Our starting design is a 71-residue minibinder that lays two helices against a mostly helical patch on its target, an isochorismatase-like domain-containing protein.

Target sequence: MPKVKRALLLIDVQQAFLHPQWGPRNNPHAEEEMLFVLNEWRRLGWEVIHIRHRSLHPESIFHSSKEGFRFKEGFDPIPGETVLEKGVNSAFIGTGLEEHLSHLGITEVVIAGLTTPHCISTSARMSGNLGFTTFVLSDATAAFDLVDPEGRTLDATLVHDVSLATLHGEFATVVKTTDYVRALFPDNSGASLQCPLP

Starting design: VDYDALSDADALSFLYIDIRDELRRREEEALAEARANGNDPDYLREARKYAREERILGKIYLRMQAEIAAR

Here is the predicted structure of the unmutated complex.
Amino acid sequence: MPKVKRALLLIDVQQAFLHPQWGPRNNPHAEEEMLFVLNEWRRLGWEVIHIRHRSLHPESIFHSSKEGFRFKEGFDPIPGETVLEKGVNSAFIGTGLEEHLSHLGITEVVIAGLTTPHCISTSARMSGNLGFTTFVLSDATAAFDLVDPEGRTLDATLVHDVSLATLHGEFATVVKTTDYVRALFPDNSGASLQCPLP
Amino acid sequence: VDYDALSDADALSFLYIDIRDELRRREEEALAEARANGNDPDYLREARKYAREERILGKIYLRMQAEIAAR
Repeated sequence: MPKVKRALLLIDVQQAFLHPQWGPRNNPHAEEEMLFVLNEWRRLGWEVIHIRHRSLHPESIFHSSKEGFRFKEGFDPIPGETVLEKGVNSAFIGTGLEEHLSHLGITEVVIAGLTTPHCISTSARMSGNLGFTTFVLSDATAAFDLVDPEGRTLDATLVHDVSLATLHGEFATVVKTTDYVRALFPDNSGASLQCPLP
Repeated sequence: VDYDALSDADALSFLYIDIRDELRRREEEALAEARANGNDPDYLREARKYAREERILGKIYLRMQAEIAAR
């Protein structure tokens, strides 16, 4: 079997998500987990791909002229790391991401970033459908409160947990960051993480 | 995990993970005790102690990983 080549996909880790318009969020430590796994990828020399959301609407907090477009503190790409920009929820649409991963021989995609129900979910579903072994780091993503069609507020933790449940076992393996990292170095027991097949 | 088989950088990552997870567990336990006891300030102060220790650990971890990488 070919050796597993892995990419870390950091999706939309941008200042825009600090704006008060989003309301309450779960997982207050999510950026700490993102930084931990980013630093692990960097020390291991593995592929890091930054996805940045870009709106063409001049008034959007994701417009390239706005502070919201910038990466969050600590998440600026370094030389050798790929940056791709997207205008929709999927990291794979209009970005060349699939071709880039295939060119590098990547077979495993590890997803962290914002937000759980939207860009993370869409990208994980597409990654799984495209045939990549896909992991979503449950504690390295977060959701905000959402309002349902009846006007009821669904709290961020509920939105997050349900979103992950719809991914796990179907499109991706949902796993805590430290559990994923521990599994990279098995103790000769033969235990390994499994991604469900579509 | 077989720590004897790990590189220094890998071993540091596991050490960091283990200590950080324990500090977070202790913080959450202290917060739960505070909630159960009318937001008792002694339990809140205990939780803040563990949170501070985690922040210090994180800085040490990053510095040591960078030092190992520079070898």

The binder's first helix makes most of the contacts. Its Phe14, Tyr16 and Ile17 cover a surface that includes the target's Phe36, Val181 and Phe185, while its charged side chains pair with the target's Glu32, Glu33, Arg43 and Arg182. The second helix adds Tyr61 and Leu62, near the target's Asn39 and Glu40.

Every structure and outcome here comes from computation, with nothing measured at the bench. Each variant makes one swap in the current lead, the best design so far.

## Variant 1: I17M

The binder's Ile17 nestles among the target's Phe36, Thr178, Val181 and Arg182. Should I17M go forward?

Prediction: Yes, it seems to boost binding, and this variant becomes the current lead. Methionine keeps those neighbours and adds a backbone hydrogen bond with Arg182. Its flexible, unbranched side chain may fit the site more comfortably.

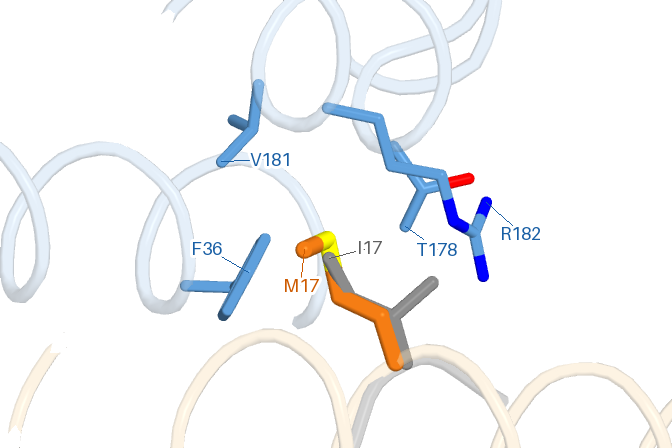
I17M, with the old side chain in gray, the new one in orange, and target residues Phe36, Thr178, Val181 and Arg182 in blue. Only one of the repeated predictions is pictured each time, with dashes for its possible hydrogen bonds; the text goes by what most predictions agree on, which may be fewer bonds.

## Variant 2: M17Q

The binder's Met17 now fills that site. Does M17Q make a better binder, a worse one, or an equivalent?

Prediction: A far worse binder. No reliable bound arrangement emerges. Glutamine has similar reach, but its polar amide probably suits the target's Phe36 and Val181 poorly.

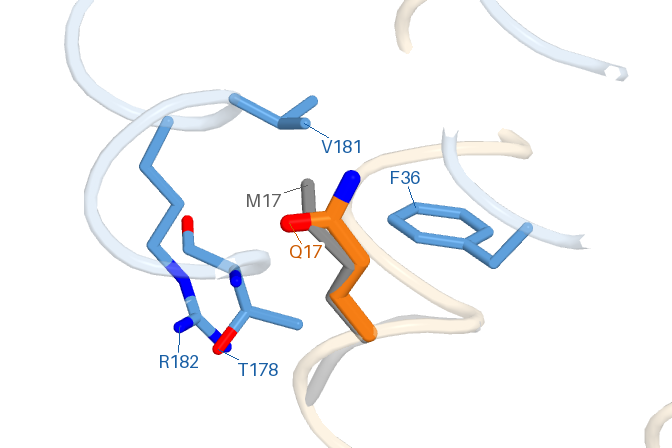
M17Q, overlaid on the earlier pose, with target residues Phe36, Thr178, Val181 and Arg182.

## Variant 3: D10A

Early in the binder's first helix, Asp10 forms a salt bridge with the target's Arg43 and leans on Phe185. Does D10A improve recognition?

Prediction: No, recognition worsens. Alanine only grazes Arg43, and the binder shifts position, suggesting that the aspartate anchors this end of the helix.

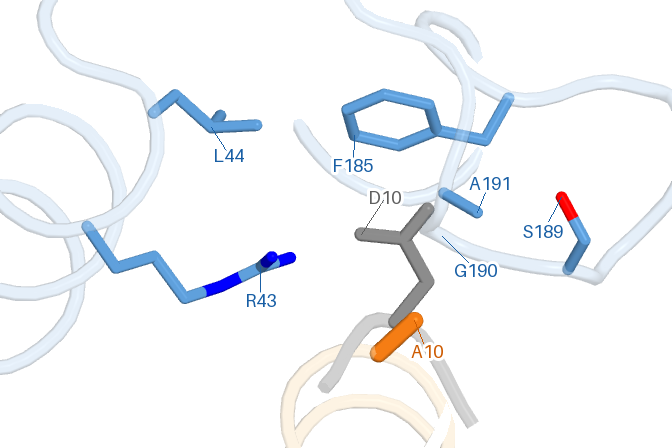
D10A, with target residues including Arg43, Leu44 and Phe185.

## Variant 4: E27L

Farther along that helix, Glu27 just brushes the target's His29, a loop residue. Is the E27L variant a stronger binder than the current lead?

Prediction: No, much weaker. The binder cannot be placed with confidence, a larger effect than such a faint contact explains.

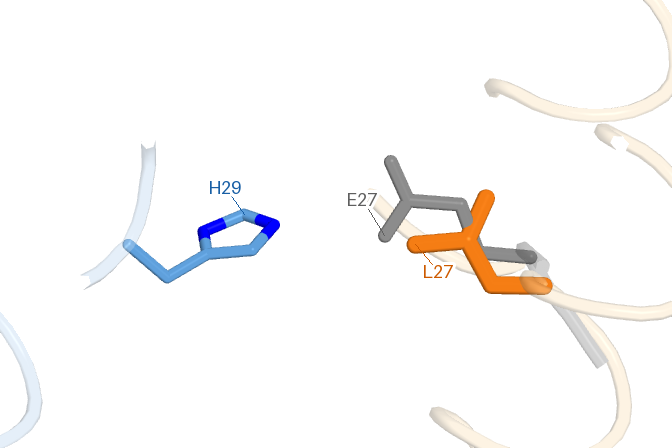
E27L, overlaid on the earlier pose, with the target's His29.

## Variant 5: M17T

Return to the binder's Met17, lodged against the target's Phe36, Thr178, Val181 and Arg182. Is binding enhanced by M17T?

Prediction: No, greatly diminished. The variant finds no convincing fit. Threonine is short, polar and branched near the backbone, so it likely fills this hydrophobic site badly.

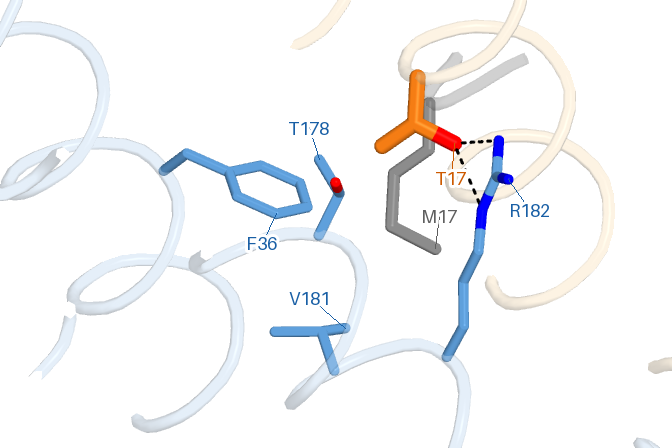
M17T, with target residues Phe36, Thr178, Val181 and Arg182.

## Variant 6: F14L

Phe14, in the binder's first helix, rests on the target's Arg182 and Phe185. Should F14L be carried forward?

Prediction: Optional, since binding seems unaffected, and the current lead keeps Phe14. Leucine holds Phe185 but loses Arg182, while the binder's Val1 picks up the target's Pro186. An aromatic ring appears dispensable here.

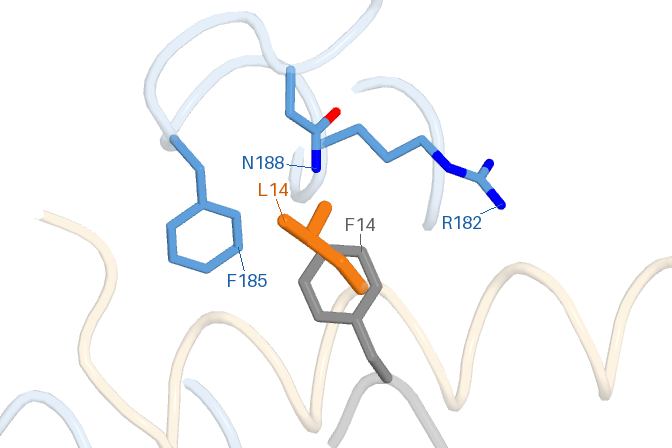
F14L, with target residues Arg182, Phe185 and Asn188.

## Variant 7: R20F

On the same binder helix, Arg20 makes a salt bridge with the target's Glu33. How does R20F rate: better, worse or equivalent?

Prediction: Far worse. The complex has no dependable geometry, plausibly because a bulky, neutral ring cannot balance the glutamate's charge.

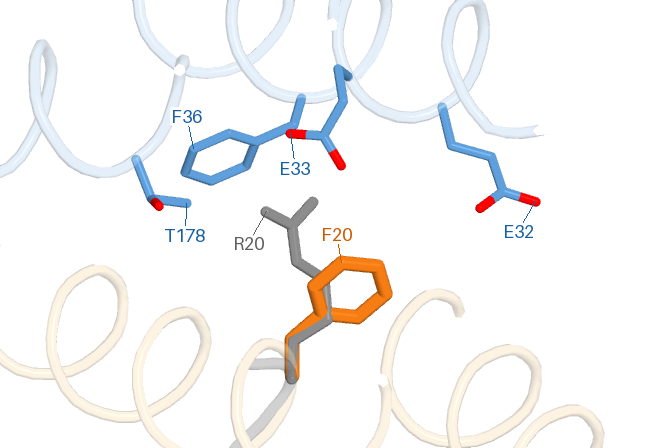
R20F, overlaid on the earlier pose, with target residues Glu32, Glu33, Phe36 and Thr178.

## Variant 8: E54S

Glu54, on the binder's second helix, lies close to the target's Glu32. Does E54S confer better recognition?

Prediction: Yes, recognition improves greatly, and the swap joins the current lead. Serine makes no lasting target contact, so the likely benefit is relief of repulsion between negative charges. The binder's Glu27 also gains packing and a hydrogen bond with the target's His29.

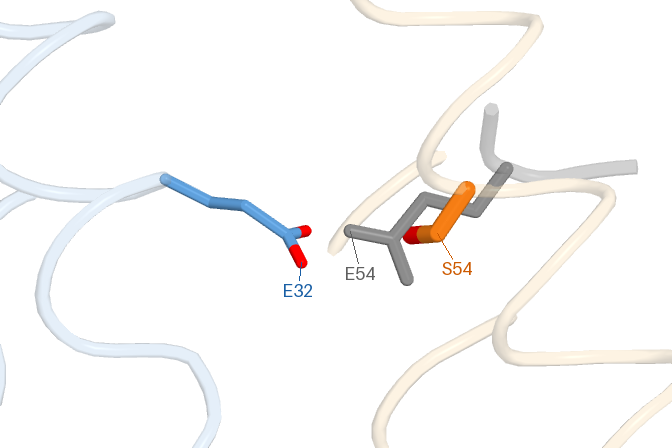
E54S, with the target's Glu32.

## Variant 9: D21F

In the binder's first helix, Asp21 touches and hydrogen-bonds to the target's Thr178 and forms a salt bridge with Arg182. Does D21F give a stronger binder?

Prediction: No, a weaker one. Phenylalanine finds no stable partner. The binder's Arg20 gains contacts with the target's Phe36 and Thr178, apparently too little to repay the lost polar bonds.

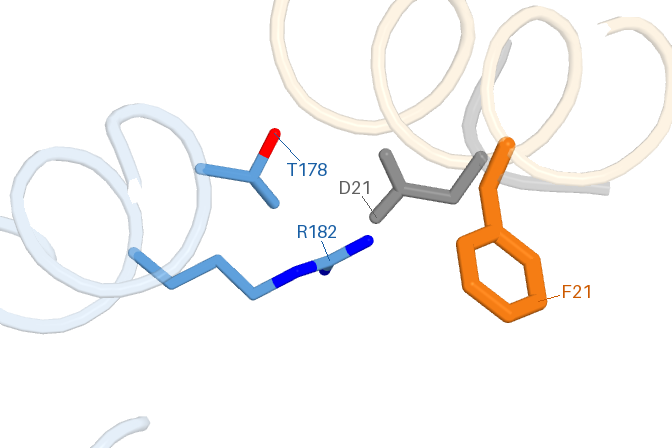
D21F, with target residues Thr178 and Arg182.

## Variant 10: S13N

The binder's Ser13, also in the first helix, hydrogen-bonds to the target's Glu40 and Arg43. Does S13N enhance binding?

Prediction: No, binding is sharply diminished. Asparagine keeps only the bond to Glu40. Serine's compact hydroxyl may serve both partners in a way the larger amide cannot.

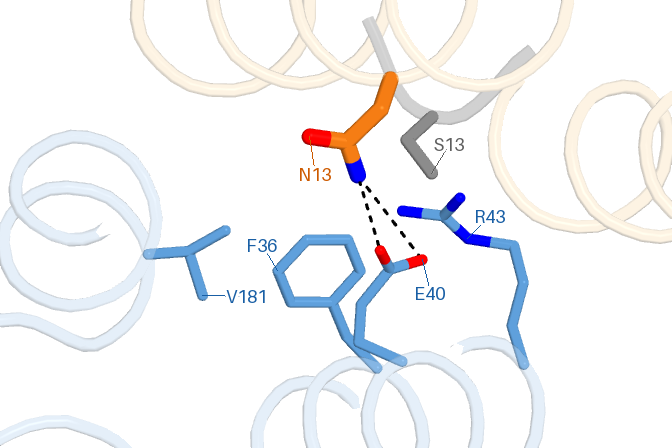
S13N, with target residues Phe36, Glu40, Arg43 and Val181.

## Variant 11: A51S

Ala51, on the binder's second helix, scarcely reaches the target's His29. Is A51S worth taking forward?

Prediction: Optional, as binding seems unchanged, and alanine stays. Serine likewise only skims His29. The binder's Gln65 loses its packing against the target's Arg43, at no evident cost.

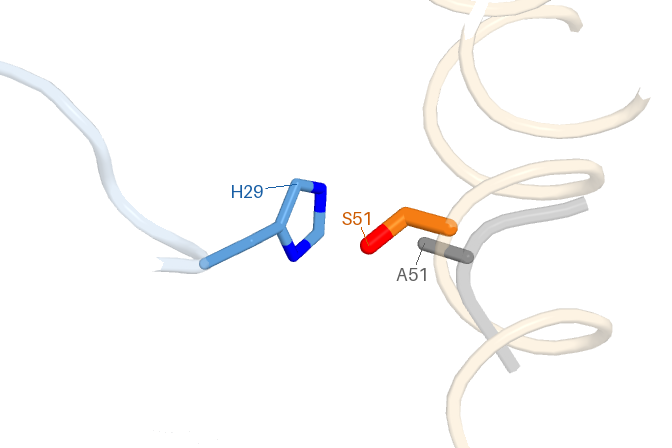
A51S, with the target's His29.

## Variant 12: A9I

Near the start of the binder's first helix, Ala9 lightly touches the target's Arg43. Is A9I better, worse or equivalent?

Prediction: Worse. Yet isoleucine packs against Arg43, and the binder's Gln65 gains a hydrogen bond to the target's Glu40. These added contacts leave the decline unexplained.

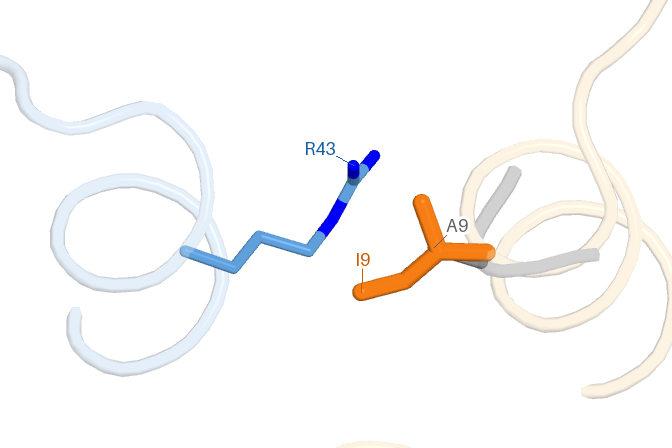
A9I, with the target's Arg43.

## Variant 13: R20K

The binder's Arg20 still pairs with the target's Glu33. Does R20K improve recognition of the target?

Prediction: Yes, recognition improves, and lysine enters the current lead. It keeps the salt bridge and also packs against Glu33, although the binder's Gln65 slips off the target's Arg43. Positive charge seems important here, and the slimmer lysine may place it better.

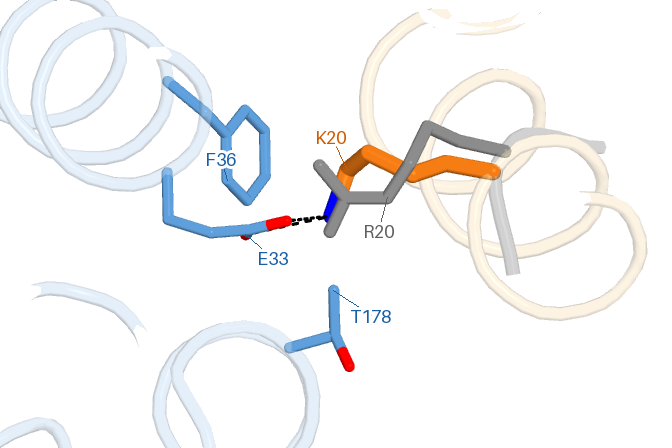
R20K, with target residues Glu33, Phe36 and Thr178.

## Variant 14: M17I

The binder's Met17 retains its packing and its backbone hydrogen bond with the target's Arg182. With R20K/E54S in place, is the M17I variant stronger than the current lead?

Prediction: No, weaker. Isoleucine touches the same residues but lacks the hydrogen bond, so methionine's advantage appears to hold in both backgrounds.

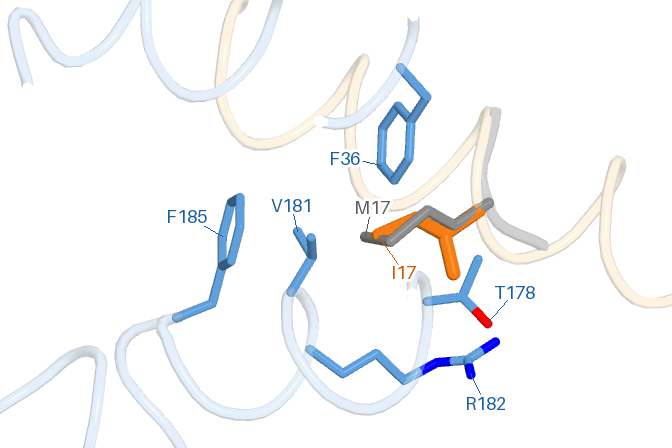
M17I, with target residues Phe36, Thr178, Val181, Arg182 and Phe185.

## Variant 15: A51S

The binder's Ala51 remains in glancing contact with the target's His29. Is binding enhanced by A51S now that R20K is present?

Prediction: No, essentially unaltered, and alanine is kept. Serine's contact is just as marginal, probably leaving its hydroxyl little to do.

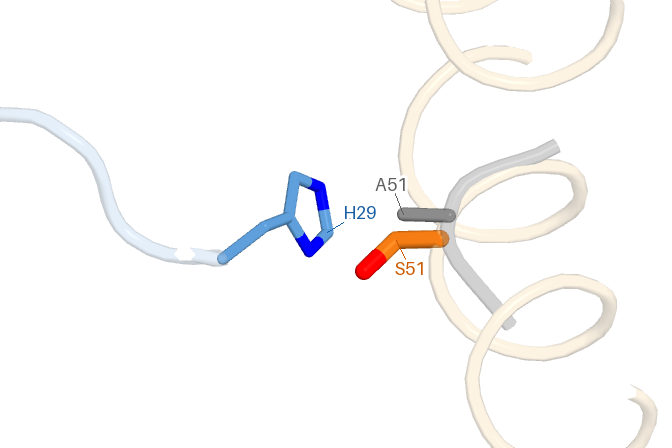
A51S, shown with target residue His29.

## Variant 16: G58L

Gly58, in the binder's second helix, has no consistent contact with the target. Should G58L be adopted?

Prediction: Yes, it seems to strengthen binding, and the swap is kept. Leucine reaches the target's Glu32, Leu35 and Phe36. It likely fills an empty space, and may also steady the helix, since leucine favors helices far more than glycine does.

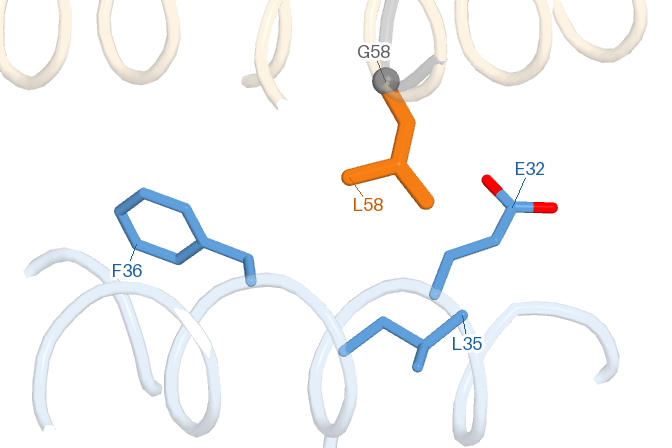
G58L, with target residues Glu32, Leu35 and Phe36.

## What does this target want?

The best design of the series carries I17M/R20K/E54S/G58L. It is predicted to bind far better than the start, with a confidently modelled interface.

Its sequence: VDYDALSDADALSFLYMDIKDELRRREEEALAEARANGNDPDYLREARKYARESRILLKIYLRMQAEIAAR

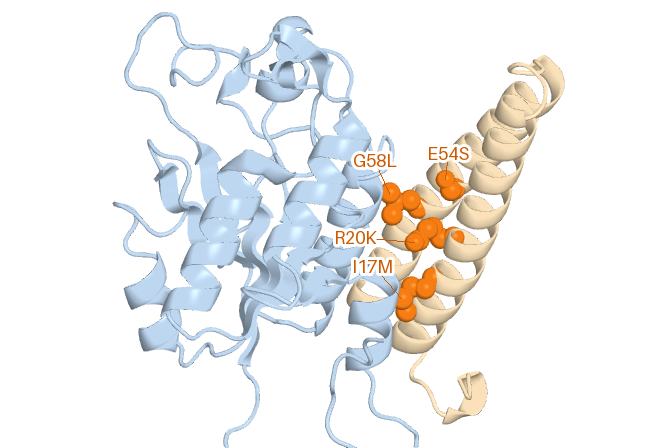
The whole final complex, with the target in pale blue, the binder in pale orange and the I17M/R20K/E54S/G58L side chains as orange spheres.

At the centre, the predictions favor hydrophobic packing around the target's Phe36. The binder supplies it through methionine at 17 and leucine at 58, alongside Tyr16 and Tyr61, neither of which is varied here. Binder position 14 accepts phenylalanine or leucine against the target's Phe185.

Around that centre, they favor matched polar groups. The binder's Asp10 and small Ser13 hold the target's Arg43, and its Asp21 engages the target's Thr178 and Arg182. Binder position 20 does best with a positive charge facing the target's Glu33, lysine ahead of arginine, while position 54 prefers neutral serine to glutamate beside the target's Glu32.

On the binder, the predictions argue against polar side chains at 17, phenylalanine in place of the charges at 20 and 21, and extra bulk at 9 and 13. They also favor leaving Asp10 and Glu27 in place.